# Nanobody edits at a strand and helix site of prefoldin subunit 6

A single tyrosine, set in a short strand, is the only aromatic residue at this site on a probable arthropod prefoldin subunit 6. Beside the strand runs a helix that mixes glutamates with aliphatic side chains. The binder is a 114-residue nanobody, numbered sequentially along its chain. All structures and effects on binding described here are computed, not measured.

Target sequence: MAENDLSKTTTLRSQLDGQLNENKVVKEELDRLDSSAVVYKLIGPALIKQDFEEARQNVNKRIDYIQQEIKRHEGNIEDVEKKAEEKRESIGKLQQQMQQIMIKQSQESQ

Starting nanobody: QVQLQESGGGLVQAGGSLRLSCAASGSIHGPYSYGWYRQAPGKQREFVAISLRWLVVTAGSVKGRFTISRDNAKNTVYLQMNSLEPEDTAVYYCNVVLGSREYWGQGTQVTVSA

Predicted complex (target, then binder):
């Protein structure tokens, strides 16, 4: 359960990193261009001309959204890892207790 | 890894047309963006066009003359160049951004004579 949730969250984080990089490349190119550049929105097979400054703002909003989602998933990963570590510690303590009990029983049964 | 190979360059007279192709090979699974850049001798590489799954941007200098397109089944991106001018003479490079990685081709020469 916790390991499966961690795998899903890590996969989603990797997908978000890819999307962030893609949008950052677009942002860098848009920031270097002047208003003579032509921007189109792709809707299915169609290209619909967009206002240049509106397109820039939309890319910035997408970057902000993706960064917020990455922070949220980093928190989820941290929580799952903390729970997994607590379980490993509890199992280790139980194993040590069982080993000591077995050693004591061996020594007492003379 | 991903390797990119441009083709379709050559010598053409002003007013002519060329279609550049960029074939991607290797482990490509749905690239997020394709781009074309160009570099003339003694100048820095400049942006020509980029295609995302939801946005296409072209440089103002090629407005109305160049069109980027893609064929995802062949992992190939195209640049249709019309009404070519001598100022379009350059080495043209394709670029792919896939996940956190960026890949570049070796370039194809386009020469436009007056």
């Amino acid at each position: 359960m916790a390991e499966n949730d961690l795998s899903k969250t890590t996969t989603l984080r990797s997908q978000l990193d890819g999307q962030l990089n893609e949008n950052k490349v677009v942002k860098e190119e848009l920031d270097r261009l002047d208003s003579s550049a032509v921007v189109y929105k792709l809707i299915g097979p169609a290209l619909i001309k967009q206002d240049f400054e509106e397109a820039r703002q939309n890319v910035n909003k997408r970057i902000d959204y993706i960064q917020q989602e990455i922070k949220r998933h980093e928190g989820n990963i941290e929580d799952v890892e903390k729970k997994a570590e607590e379980k490993r510690e509890s199992i280790g303590k139980l194993q040590q207790q069982m080993q000591q009990i077995m050693i004591k029983q061996s020594q007492e049964s003379q | 890894q991903v390797q990119l190979q441009e083709s379709g360059g050559g010598l053409v007279q002003a007013g002519g047309s060329l279609r550049l192709s960029c074939a991607a090979s290797g482990s490509i699974h749905g690239p997020y963006s394709y781009g074309w850049y160009r570099q003339a001798p003694g100048k820095q590489r400049e942006f020509v066009a980029i295609s995302l799954r939801w946005l296409v941007v072209t440089a103002g200098s090629v407005k109305g003359r160049f069109t980027i397109s893609r064929d995802n089944a062949k992992n190939t991106v195209y640049l249709q160049m019309n009404s070519l001018e001598p100022e379009d003479t350059a080495v043209y490079y394709c670029n792919v951004v896939l996940g956190s990685r960026e890949y570049w081709g070796q370039g194809t020469q386009v020469t436009v004579s007056a």

At the start, CDR2 pairs with the target strand through backbone hydrogen bonds: binder W54 to L42, V56 to Y40 and T58 to V38. Binder L52 and V57 lie against the target helix, and framework Y37 donates a hydrogen bond to its E29. Each round edits the best design so far, called the parent.

## Round 1: P to F at position 31

Compared with the parent, the binder carrying P to F at position 31 shows essentially no change in predicted affinity. This CDR1 proline has no stable target contact, and phenylalanine only grazes target E22, an acidic partner that offers a ring little to bury against. The edit is dropped.

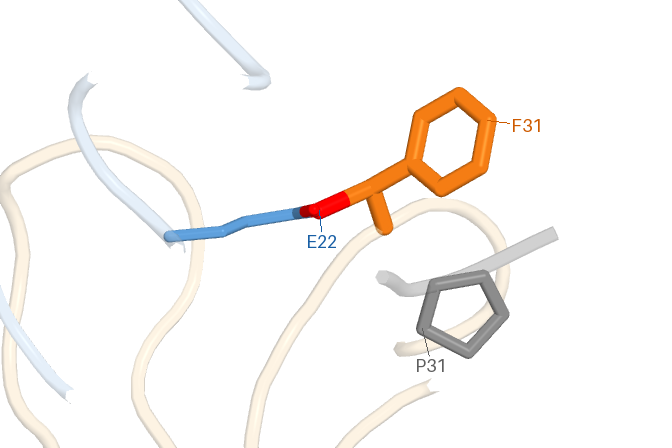
P to F at position 31 beside target E22, with the old side chain gray, the new one orange and target residues blue. The close-ups each come from a single predicted structure, whose polar contacts are dashed; a bond that most other predictions lack is treated as absent in the text.

## Round 2: T to I at position 58

With T to I at position 58, predicted affinity is up. Both residues make the same CDR2 backbone hydrogen bond to target V38, and both are beta-branched, a shape that suits strands. Binder K63 no longer sits near the like-charged target K49, which may help, but the contacts at position 58 do not explain the gain. The edit is kept.

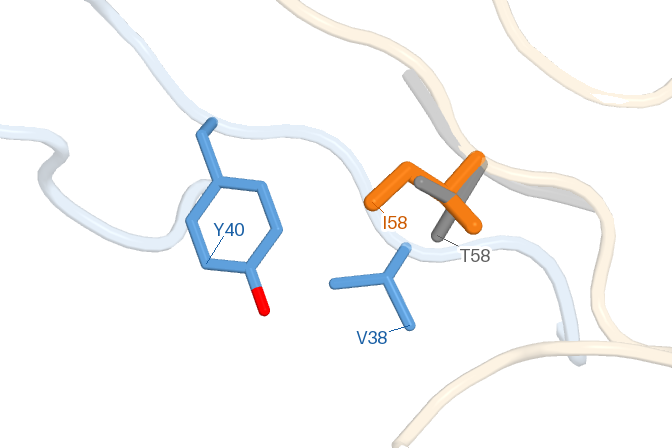
T to I at position 58, with target V38 and Y40.

## Round 3: A to G at position 59

Per the prediction, A to G at position 59 probably does not alter affinity. Either residue at this CDR2 position only brushes target A37, so the methyl group appears dispensable. Binder K63 gains a hydrogen bond to the backbone of target S36, without evident benefit. The parent stands.

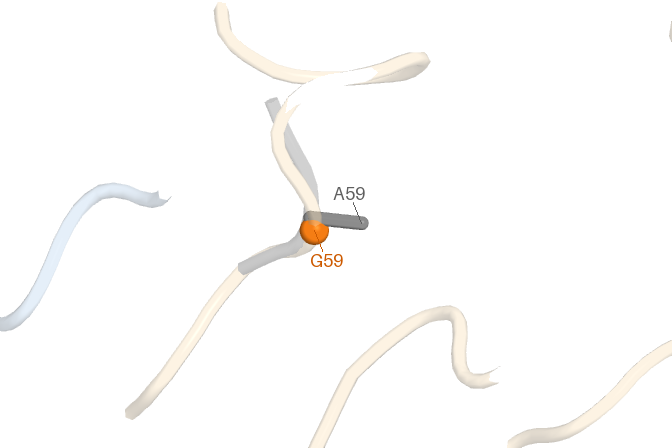
A to G at position 59, with no target residue near enough to draw.

## Round 4: V to I at position 97

Relative to the parent, V to I at position 97 leaves predicted affinity about the same. This CDR3 residue rests on target V25 before and after, so the extra carbon seems only to preserve an existing hydrophobic contact. Binder S33 also meets target E22. Valine stays.

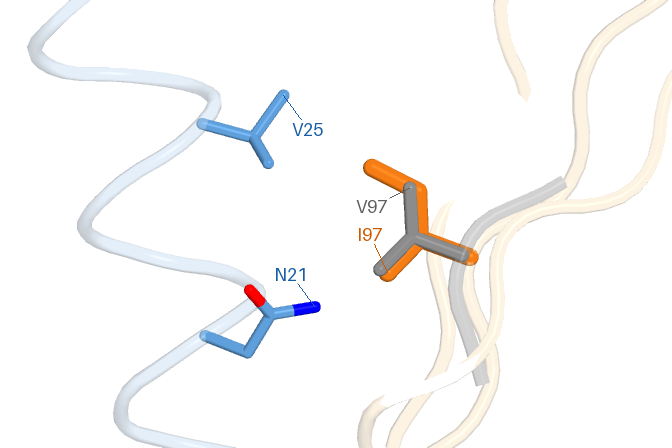
V to I at position 97, with target N21 and V25.

## Round 5: S to I at position 33, I to P at position 58, S to A at position 100

For S to I at position 33, I to P at position 58 and S to A at position 100 together, predicted affinity is sharply down. The variant cannot be placed reliably on the target. In the parent, the two serines only skim target E22 and N21, whereas I58 pairs with target V38. Proline lacks a backbone NH and fits strands poorly, making it the likeliest cause, although the edits are not tested separately. All are discarded.

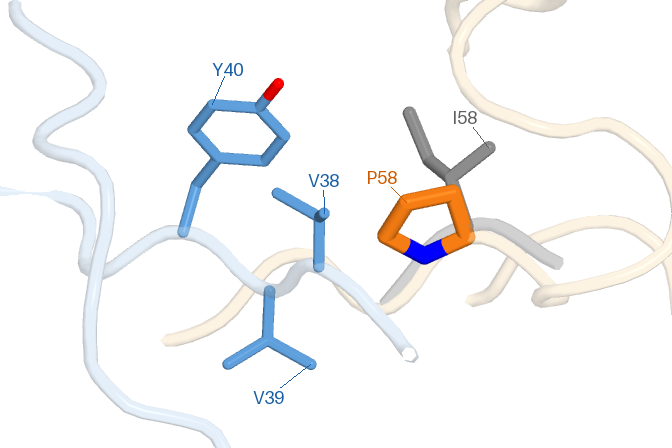
I to P at position 58, with target V38, V39 and Y40.

## Round 6: I to L at position 50

The edit I to L at position 50 is expected to have little effect on affinity. In CDR2, isoleucine lightly touches target V25 and V26, while leucine settles against V26. Binder P31 also reaches target G18. Either aliphatic shape appears adequate beside these valines, and the parent is retained.

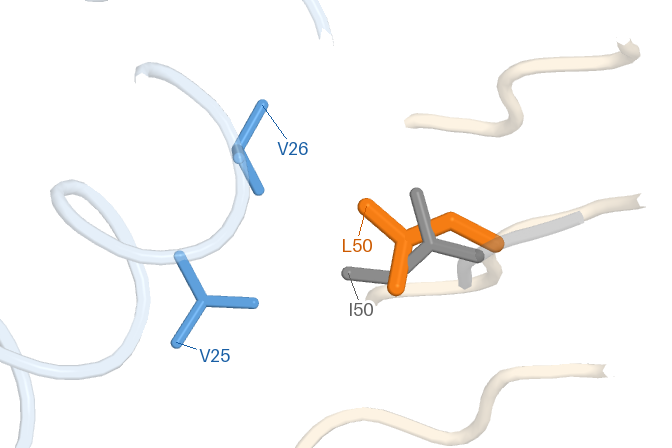
I to L at position 50, with target V25 and V26.

## Round 7: L to Y at position 55

Against the parent, the binder with L to Y at position 55 shows no real change in predicted affinity. The CDR2 leucine contacts target V39, and tyrosine extends this to target V26, K41, A55 and V59. Its neighbours trade contacts, however: binder V56 leaves target Y40, and binder V57 moves from target L30 to L33. The gains and losses may cancel. The edit is not kept.

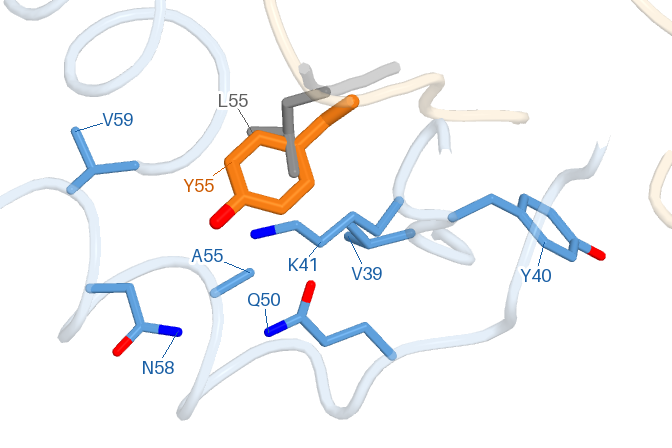
L to Y at position 55, with target residues including V39, K41, A55 and V59.

## Round 8: V to Y at position 57

Predicted affinity falls steeply with V to Y at position 57. The CDR2 valine sits between L30 on the target helix and V39 on the target strand, and with tyrosine no dependable binding pose emerges. This hydrophobic space probably lacks room for a large ring with a polar tip. Valine stays.

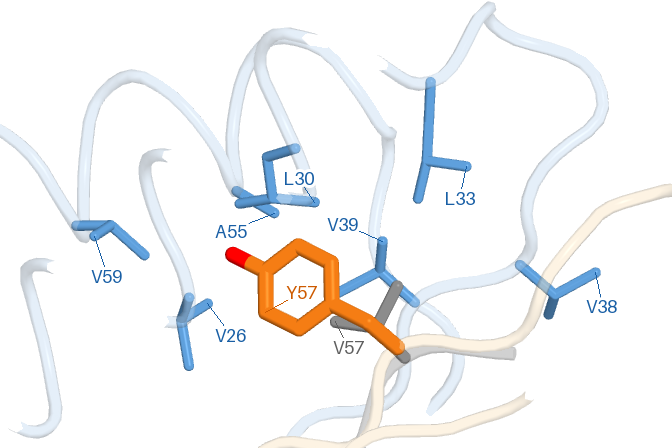
V to Y at position 57, laid onto the parent's pose, with target residues including L30, L33 and V39.

## Round 9: R to Y at position 53

According to the prediction, R to Y at position 53 probably boosts affinity. The CDR2 arginine grazes target Q19 and L42, and tyrosine is similarly light on N23, L42 and R62. The clearer changes are nearby: binder L52 now contacts target N23, W54 forms a hydrogen bond with it, and V97 reaches target E22. Removing a positive charge near target R62 may let the loop seat more closely. This variant becomes the parent.

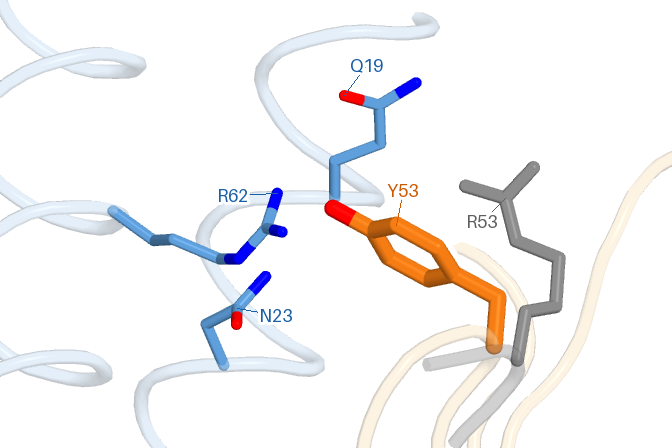
R to Y at position 53, with target Q19, N23 and R62.

## Round 10: L to G at position 55, V to R at position 97, G to S at position 99

Compared with the parent, the binder carrying L to G at position 55, V to R at position 97 and G to S at position 99 shows a large loss of predicted affinity. Glycine gives up leucine's contact with target V39 and only skims Y40 to L42. Binder R97 keeps target V25 but loses E22, and S99 finds no lasting partner. Losing a hydrophobic side chain while loosening the paired strand is a plausible cause, though no edit is isolated. The set is dropped.

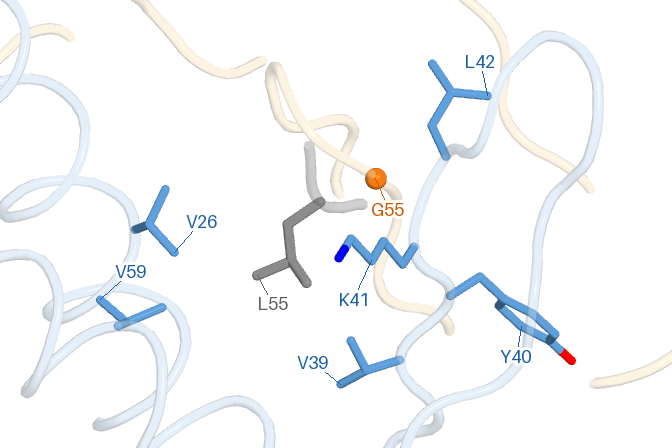
L to G at position 55, with target residues including V39, Y40, K41 and L42.

## Round 11: L to Y at position 52, W to Q at position 54, V to R at position 97

With L to Y at position 52, W to Q at position 54 and V to R at position 97, predicted affinity is far down. Binder Y52 gains a hydrogen bond to target E22 but leaves N23, and R97 again contacts only V25. Binder Q54 preserves the backbone bond to target L42, yet loses tryptophan's hydrogen bond to N23 and its cover of target N58, V59 and R62. That broad ring may be hard to replace, but the blame cannot be apportioned. The parent stands.

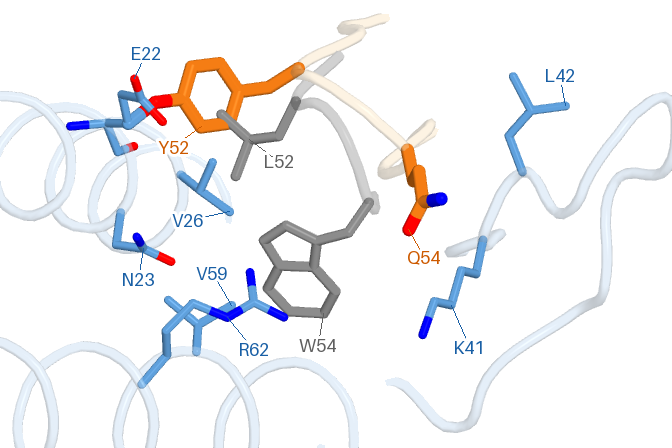
W to Q at position 54 and L to Y at position 52, with target residues including E22, N23, L42, V59 and R62.

## Round 12: L to T at position 52, V to N at position 57, I to H at position 58

Together, L to T at position 52, V to N at position 57 and I to H at position 58 are predicted to lower affinity greatly. No trustworthy pose results. All three CDR2 side chains become more polar, including L52, which covers target V26, and V57, which covers L30 and V39. A poorer match to this nonpolar surface is a reasonable inference for the set as a whole. None is carried forward.

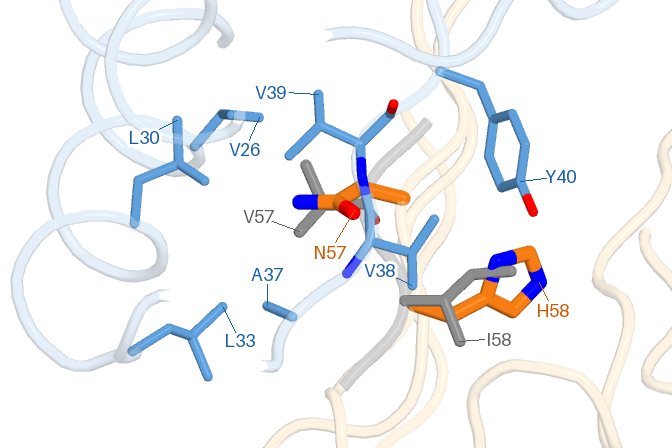
V to N at position 57 and I to H at position 58, laid onto the parent's pose, with target residues including L30, V38, V39 and Y40.

## Round 13: G to E at position 99

Relative to the parent, G to E at position 99 gives about the same predicted affinity. The CDR3 glycine brushes target G18, N21 and E22, while glutamate makes no persistent contact. The pose shifts: framework Y37 and F47 leave target E29, binder L52 takes it up, and P31 and Y53 reach target E22. The two arrangements appear comparable, and glycine stays.

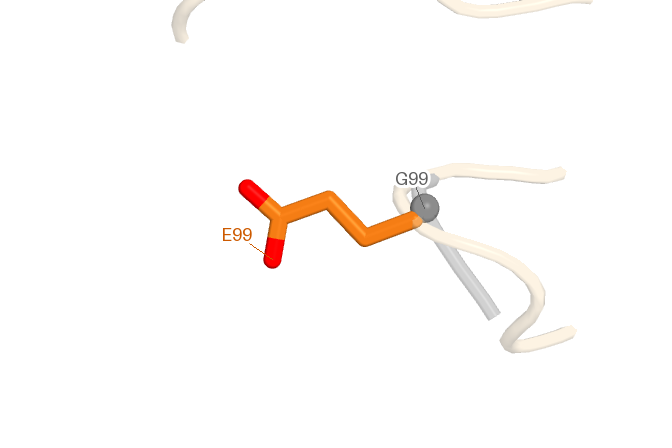
G to E at position 99, with the parent laid onto the new pose and no target residue near enough to draw.

## Round 14: I to Y at position 58, V to R at position 97, G to S at position 99

For I to Y at position 58, V to R at position 97 and G to S at position 99 combined, predicted affinity is up. Binder Y58 keeps the backbone bond to target V38 and adds an aromatic contact with Y40. The pose shifts, and position 97 moves from target E22 and V25 to a salt bridge with E29, despite the like-charged target R32 nearby. Binder Y37 releases E29, P31 settles on target N21, E22 and V25, and S99 grazes target E28.

The same edits at positions 97 and 99 appear in round 10 without this salt bridge, so their value probably depends on the surrounding residues and pose. No single edit can take the credit, and all three are kept.

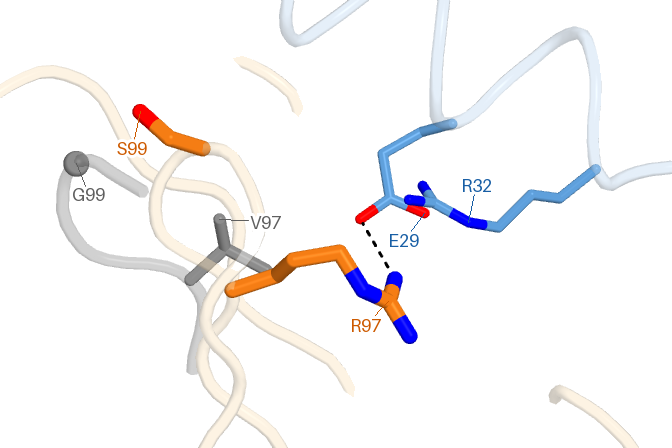
V to R at position 97 and G to S at position 99, with target E29 and R32 and the parent laid onto the new pose.

## Round 15: L to K at position 98

Per the prediction, L to K at position 98 probably leaves affinity unchanged. Neither side chain at this CDR3 position holds a contact with the target, so the added charge seems to have no partner. Leucine stays.

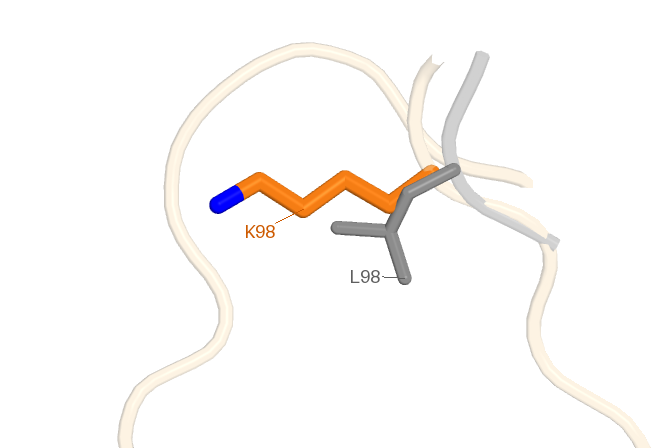
L to K at position 98, with no target residue near enough to draw.

## Round 16: R to W at position 97

Compared with the parent, the binder carrying R to W at position 97 shows a large loss of predicted affinity. Tryptophan cannot form the salt bridge to target E29 and lies against E22 instead. Binder P31 also loses target N21, E22 and V25. This single edit suggests that arginine helps hold the parent's shifted pose, and it is not kept.

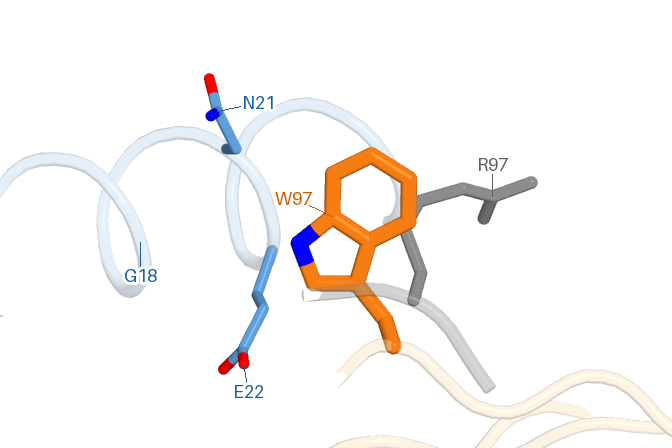
R to W at position 97, with target G18, N21 and E22 and the parent laid onto the new pose.

## The final design

The best design comes from round 14. It differs from the start by R to Y at position 53, T to Y at position 58, V to R at position 97 and G to S at position 99. Its predicted binding is far better than that of the start, with moderate confidence in the modelled interface.

Final nanobody: QVQLQESGGGLVQAGGSLRLSCAASGSIHGPYSYGWYRQAPGKQREFVAISLYWLVVYAGSVKGRFTISRDNAKNTVYLQMNSLEPEDTAVYYCNVRLSSREYWGQGTQVTVSA

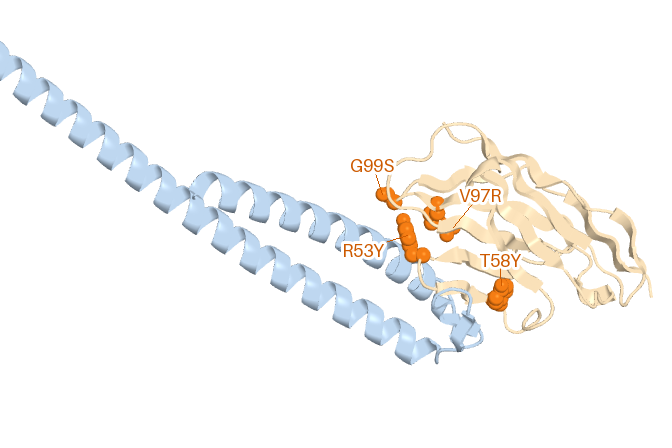
The final complex, with the target pale blue, the binder pale orange and side chains that differ from the start as orange spheres.

## What the target wants from a binder

The predictions favor a CDR2 strand whose positions 54, 56 and 58 pair with the backbone of target L42, Y40 and V38. The preferred design has a compact hydrophobic residue at 57, leucine at 52 over target V26 and L30, and tryptophan at 54 reaching target N23 and R62. Position 55 accepts leucine or tyrosine against target V39, and tyrosine outperforms arginine at 53. In the final pose, tyrosine at 58 meets target Y40 and arginine at 97 pairs with target E29.

The predictions argue against tyrosine at 57 and tryptophan in place of that arginine. Proline at 58, glycine at 55, glutamine at 54 and polar residues at 52 and 57 are also best avoided, though that evidence comes only from combined edits. The single edits tried at positions 31, 50, 59, 98 and 99 make little predicted difference.